A nanobody against a cysteine methyltransferase

The target was a cysteine methyltransferase from Micrococcales, or possibly one domain of it. Its site was a helical surface and the neighboring loops, where charged and small polar side chains lay among nonpolar ones. All structures and effects of sequence changes described here were computed, not measured.

Target: MRTRRWRWTLSTDTTTHTDPTLETAPERQRLRAAVVKTMRSVPAGRVATYGDIAEAVGIGARQAGRLVAQESDSGPWWRIVYADGTAAHCHGGTAPELLRSEGVGFRRQRVDMTRFRIGA

Starting nanobody: QVQLQESGGGLVQAGGSLRLSCAASGNIRRIAVMGWYRQAPGKEREFVASIYWLGGTDYADSVKGRFTISRDNAKNTVYLQMNSLKPEDTAVYYCAVDLVGYGPGVEGPDYWGQGTQVTVSS

Backbone model:
């Protein structure tokens, strides 16, 4: 295998997926901080999926998407894309322009995930 | 449990450059964030730059365009290239790291280095 896909998580010792309706306030704060830290880990010129965030934090993909949106002022939200390379729709659809300014390549109006997804 | 060793500080003329290094050692499982803070006499410690495990970076506005942070994950070492230095950059520079797996709480470094002096003369 000529390329390696790096598995990255902030909580490699914790694989529990927590039901968000049962979260305590301190646990909710911890999950927000973990999502922000994971989002900020994605460098300019690369992308991660909402599933990548979810796996790193140990939560469901839907909850990861909600937390990324909620914490968008705290990190590079435009670097988080859908699994098919579709950019985020929020903030008036400005994510593709931000990604292109960072050198991210697109194929058929989706991020070229084979080249630009973290770990690709 | 983690020791941080800074190096590369010193005296330099305004407009000059320095490169700081910080090597982390000890019982290291995974370093999520490595970074630099600084403290000038009579001032509070302030954020300078940070770099995350996958290469994402943050910079204080006062150093953007002049300082570049990088890390070597194989060596658990973070670097700060400081160009176009100004007298206002004079401070003790502290290496700081944030590990994975610590429980709920406020964001912030888990470990701090002892600091290295940077002095920029006019």
């Amino acid at each position: 295998m000529r390329t390696r896909r790096w598995r990255w998580t902030l909580s490699t010792d914790t694989t529990t997926h927590t039901d968000p309706t049962l979260e305590t306030a301190p646990e909710r704060q911890r999950l927000r901080a973990a999502v922000v830290k994971t989002m900020r880990s994605v460098p300019a010129g690369r992308v991660a999926t909402y599933g990548d965030i979810a796996e790193a934090v140990g939560i469901g993909a839907r909850q990861a998407g909600r937390l990324v949106a909620q914490e968008s002022d705290s990190g590079p939200w435009w670097r988080i894309v859908y699994a098919d390379g579709t950019a985020a729709h929020c903030h008036g659809g400005t994510a593709p322009e931000l990604l292109r300014s960072e050198g991210v390549g697109f194929r058929r109006q989706r991020v070229d995930m084979t080249r630009f997804r973290i770990g690709a | 449990q983690v020791q941080l060793q800074e190096s590369g500080g010193g005296l330099v003329q305004a407009g000059g450059s320095l490169r700081l290094s910080c090597a982390a050692s000890g019982n290291i499982r995974r370093i999520a964030v490595m970074g630099w803070y600084r403290q000038a006499p009579g001032k509070e410690r302030e954020f300078v730059a940070s770099i995350y495990w996958l290469g994402g970076t943050d910079y204080a506005d006062s150093v953007k365009g002049r300082f570049t942070i990088s890390r070597d994950n194989a060596k658990n070492t973070v670097y700060l290239q400081m160009n176009s230095l100004k007298p206002e950059d004079t401070a003790v520079y502290y290496c700081a790291v944030d590990l994975v797996g610590y429980g709920p709480g406020v964001e912030g470094p888990d470990y701090w280095g002892q600091g290295t002096q940077v002095t920029v003369s006019s």

Residues are numbered sequentially along each chain, not by an antibody scheme. At the outset, the nanobody's CDR2 loop lay against target Lys37, Arg40, Ser41 and Ile118, while CDR1 and CDR3 also met Lys37. Each mutant carried one swap in the nanobody and was compared with the incumbent, the best design so far.

For aspartate 98 to methionine, the model expected binding to fall. This CDR3 aspartate had formed a salt bridge with target Lys37, which neutral methionine could not replace, and the mutant had no reliable pose.

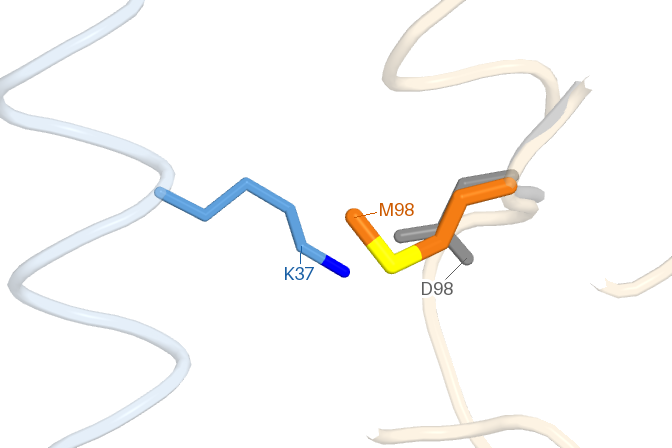
Aspartate 98 to methionine, overlaid on the earlier pose by target Lys37, with the old side chain gray, the new orange and target residues blue. The close-ups each come from a single predicted structure, whose polar contacts are dashed; the text goes by what most predictions agree on, which may be fewer bonds.

When it came to leucine 54 to phenylalanine, predicted binding got worse. The CDR2 leucine had rested on target Ser41 and Ile118, its backbone hydrogen-bonded to Ser41. With the larger, stiffer ring, no dependable pose emerged.

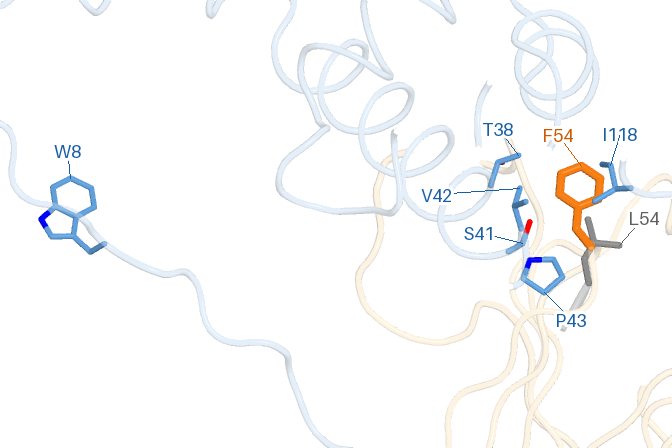
Leucine 54 to phenylalanine near target Ser41 and Ile118.

Tyrosine 52 to glutamate was predicted to lower affinity. The CDR2 ring had lain against target Lys37, Arg40 and Ser41. A negative charge might have seemed apt beside two basic residues, yet the mutant could not be placed with confidence.

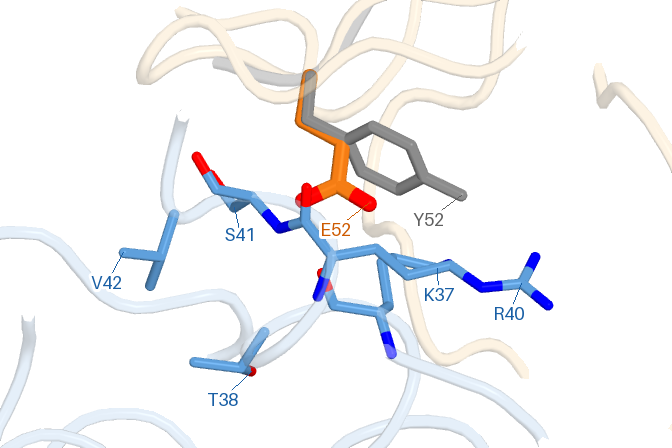
Tyrosine 52 to glutamate, overlaid on the earlier pose by target Lys37, Arg40 and Ser41.

Tyrosine 52 to glutamine also gave a computed loss against the incumbent, again with an uncertain pose. Since acid and neutral amide fared alike, the likely cause was losing the broad ring, which could lie along the hydrocarbon stems of target Lys37 and Arg40.

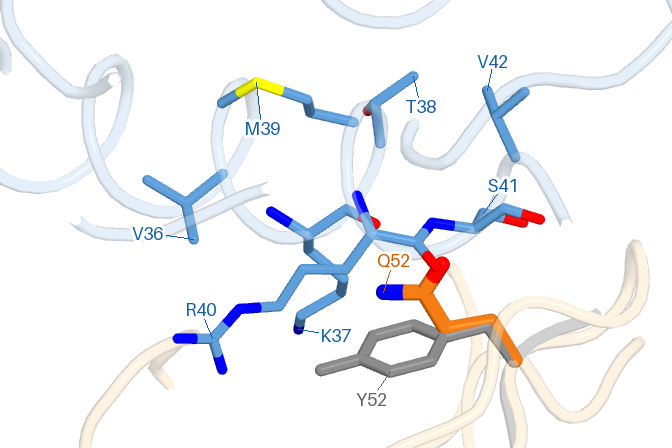
Glutamine replacing tyrosine 52, overlaid on the earlier pose by target Lys37, Arg40 and Ser41.

After valine 100 to leucine, predicted affinity was far higher. The CDR3 valine had made no consistent contact, whereas leucine, in a shifted pose, packed against target Ala34 and Lys37. Its extra carbon apparently let it reach a nonpolar patch on the helix. This mutant became the incumbent.

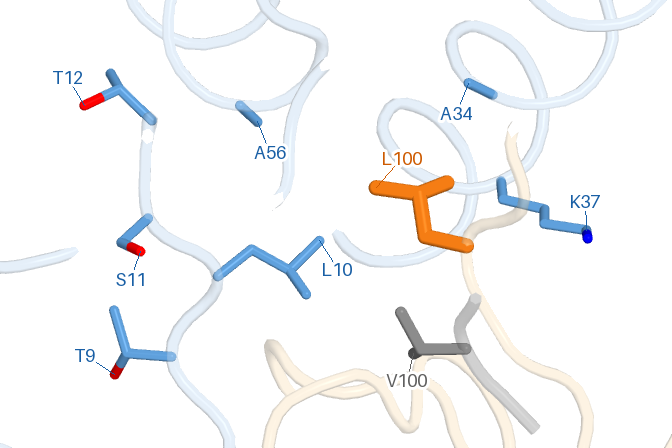
Valine 100 to leucine near target Ala34 and Lys37.

For leucine 54 to phenylalanine, now alongside Leu100, modelled affinity declined sharply. The leucine's packing on target Ser41 and Ile118 gave way to an uncertain pose, so the new CDR3 contact had not made the ring acceptable.

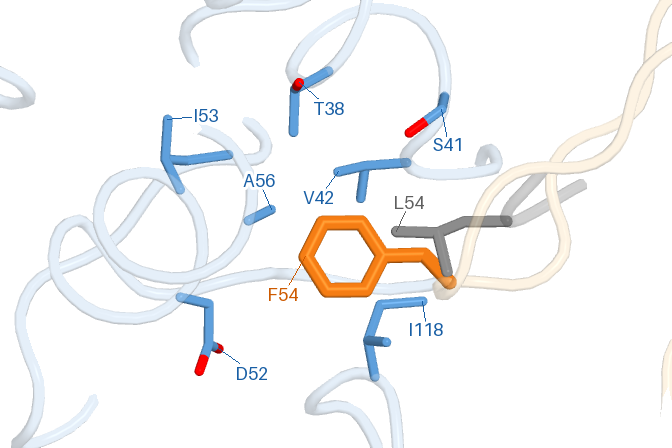
Phenylalanine replacing leucine 54 near target Thr38, Ser41 and Ile118.

For aspartate 98 to methionine in this incumbent, the model expected a steep fall in binding. The salt bridge to target Lys37 was removed and no trustworthy pose remained. Packing by Leu100 on the same lysine seemed no substitute for pairing its charge.

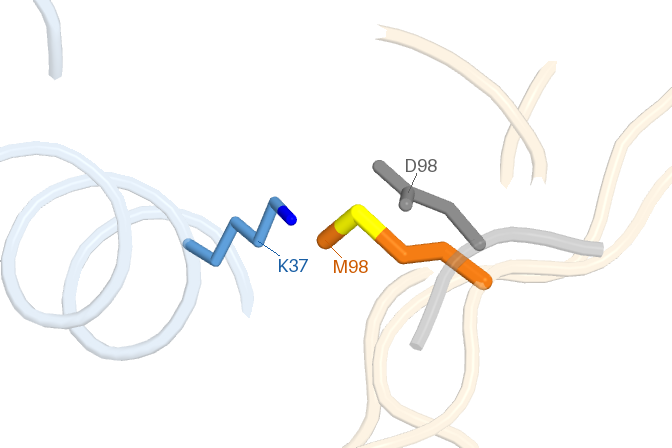
Methionine replacing aspartate 98, overlaid on the earlier pose by target Lys37.

With aspartate 98 to tyrosine, predicted binding got much worse, and the mutant could not be reliably placed. Tyrosine offered a ring and a hydroxyl but, like methionine, no negative charge for target Lys37.

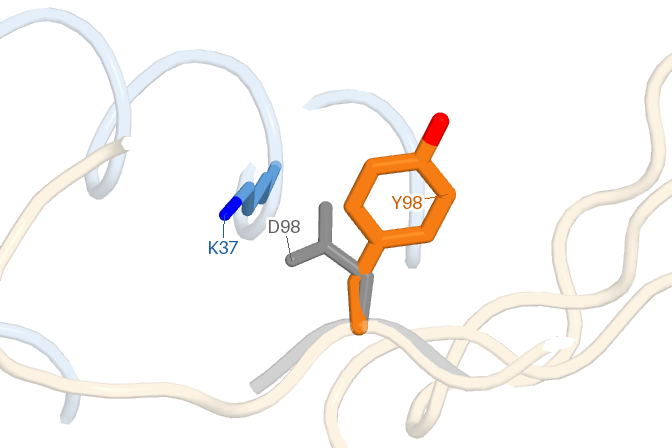
Aspartate 98 to tyrosine, overlaid on the earlier pose by target Lys37.

Alanine 32 to tyrosine was predicted to lower affinity greatly. The CDR1 alanine had only grazed target Lys37, and tyrosine packed on both Lys37 and Thr38. The pose moved, and binder Tyr52 gained a hydrogen bond to target Arg40, but binder Trp53 and Leu100 both lost their packing on Lys37. The added bulk seemed to have displaced more valuable contacts than it made.

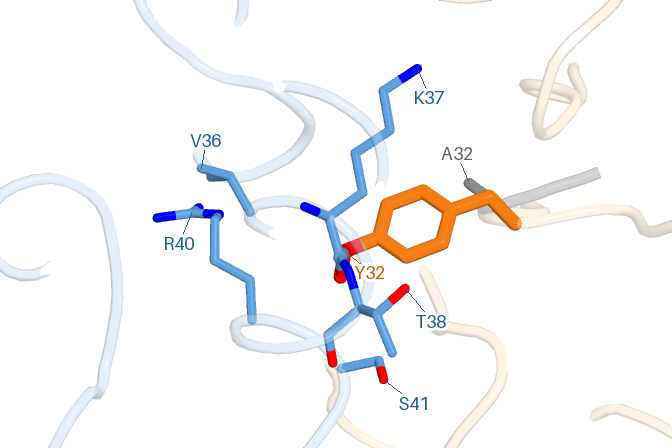
Alanine 32 to tyrosine by target Lys37 and Thr38, with the old binder overlaid on the new pose.

Tyrosine 102 to glycine gave a computed gain over the incumbent. The CDR3 tyrosine had leaned on target Arg30, while glycine merely brushed Arg30 and Lys37. The nanobody shifted, and its Tyr52 formed a hydrogen bond to target Arg40. A smaller, more flexible residue may have let the loop settle, though the contacts did not establish this. The swap was kept.

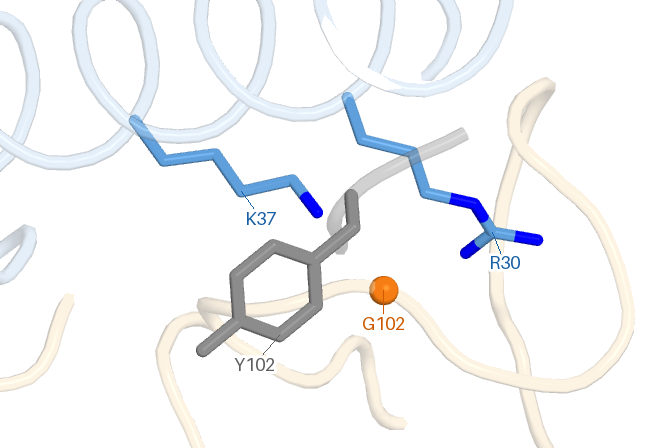
Tyrosine 102 to glycine by target Arg30 and Lys37, with the old binder overlaid on the new pose.

After leucine 54 to phenylalanine in the Gly102 incumbent, predicted affinity was far lower. This time a pose emerged, with the ring touching target Thr38 and Val42 as well as Ser41 and Ile118. In that altered pose binder Asp98 reached target Trp8, but binder Tyr52 lost its packing on Lys37, and binder Trp53 left both Lys37 and Thr38. The ring apparently fitted only by prying its neighbors off the helix.

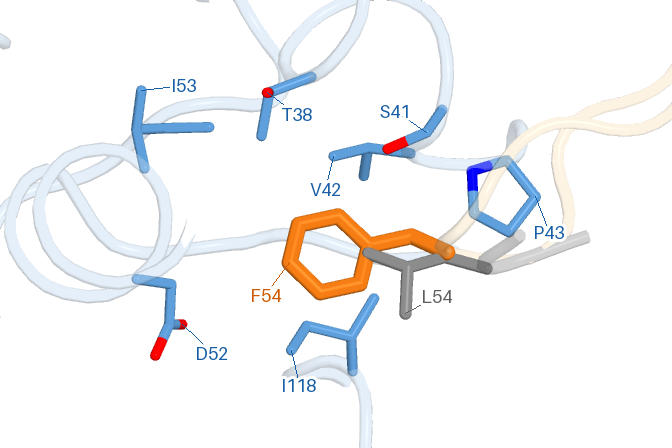
Leucine 54 to phenylalanine among target Thr38, Ser41, Val42 and Ile118.

For glutamate 107 to aspartate, modelled affinity held about steady. The pose shifted, but neither acid made a lasting target contact from this CDR3 position, which probably explained the indifference. The incumbent stayed.

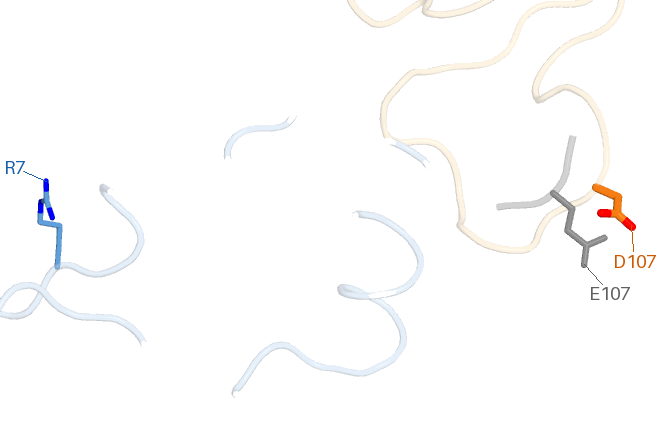
Glutamate 107 to aspartate, shown with target Arg7.

For tryptophan 53 to isoleucine, the model expected binding to fall steeply. The CDR2 indole had covered target Lys37, Thr38 and Ser41, whereas isoleucine scarcely reached Ser41. As the pose changed, binder Val33 met target Trp8 and binder Tyr52 lost its packing on Lys37. Hydrophobicity alone seemed insufficient without the broad, flat ring.

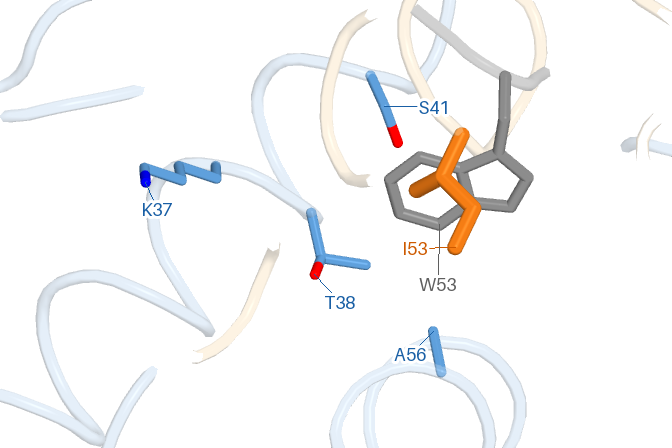
Tryptophan 53 to isoleucine near target Lys37, Thr38 and Ser41.

When aspartate 98 to methionine was tried in the Gly102 incumbent, predicted binding got far worse. Once more, removing the charged partner of target Lys37 left no credible pose.

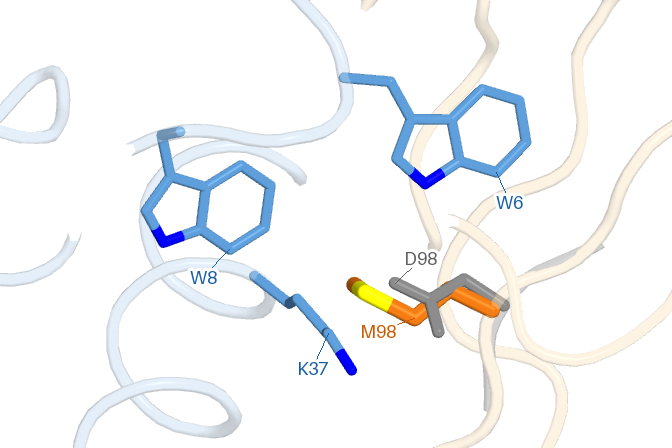
Aspartate 98 to methionine, overlaid on the earlier pose by target Trp6, Trp8 and Lys37.

Glycine 56 to alanine was predicted to enhance affinity. This CDR2 position kept its backbone-to-backbone hydrogen bond with target Ser41 and added packing on Ser41 and Pro43. The pose shifted, costing target Arg40 both its hydrogen bond from binder Tyr52 and its salt bridge with binder Asp58. A snug methyl group plausibly outweighed those polar links, and this mutant became the incumbent.

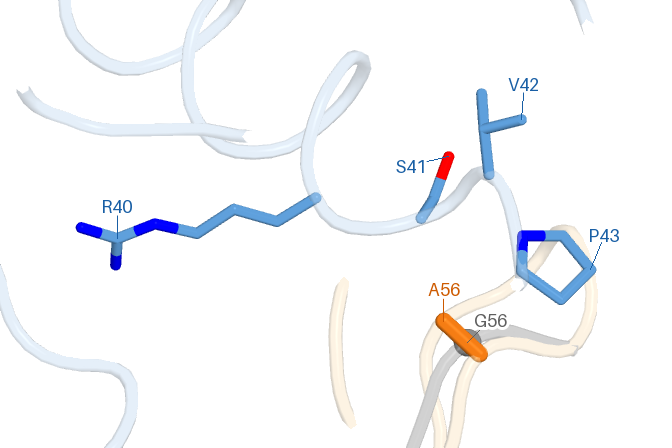
Glycine 56 to alanine near target Arg40, Ser41 and Pro43.

Leucine 54 to tryptophan gave a large computed loss against the incumbent. Where leucine had fitted against target Ser41 and Ile118, the indole yielded no reliable pose. Like phenylalanine, it was probably too bulky.

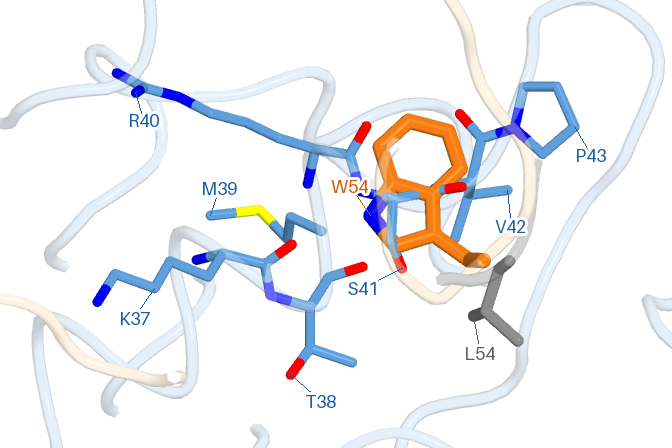
Leucine 54 to tryptophan, overlaid on the earlier pose by target Thr38, Ser41 and Val42.

The best design therefore carried three swaps: valine 100 to leucine, tyrosine 102 to glycine and glycine 56 to alanine. It was predicted to bind far better than the starting nanobody, with a confidently modelled interface.

Final nanobody: QVQLQESGGGLVQAGGSLRLSCAASGNIRRIAVMGWYRQAPGKEREFVASIYWLGATDYADSVKGRFTISRDNAKNTVYLQMNSLKPEDTAVYYCAVDLLGGGPGVEGPDYWGQGTQVTVSS

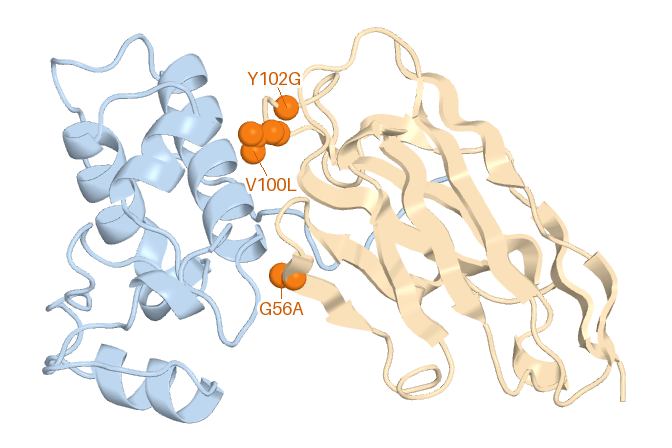
The final complex, with the target pale blue, the nanobody pale orange and the side chains that differ from the start as orange spheres.

The predictions favored a binder built around target Lys37 and Ser41. The lysine called for a negative charge from binder Asp98 and nonpolar packing from Leu100, which also reached target Ala34; binder Ala32 and the backbone of Leu99 added contacts to the lysine. Around Ser41, the preferred binder residues were broad aromatics at 52 and 53, leucine at 54 against target Ile118, and alanine at 56 beside target Pro43. Binder Tyr37, in the framework, and Pro109 also rested on target Trp6, though neither was varied.

Glycine was favored over tyrosine at binder position 102, and the polar links to target Arg40 appeared expendable. The swaps to avoid were those that removed the charge at binder position 98, stripped the rings from 52 or 53, or put aromatic bulk at 32 or 54, where extra local contacts could come at the expense of neighboring residues' hold on the helix.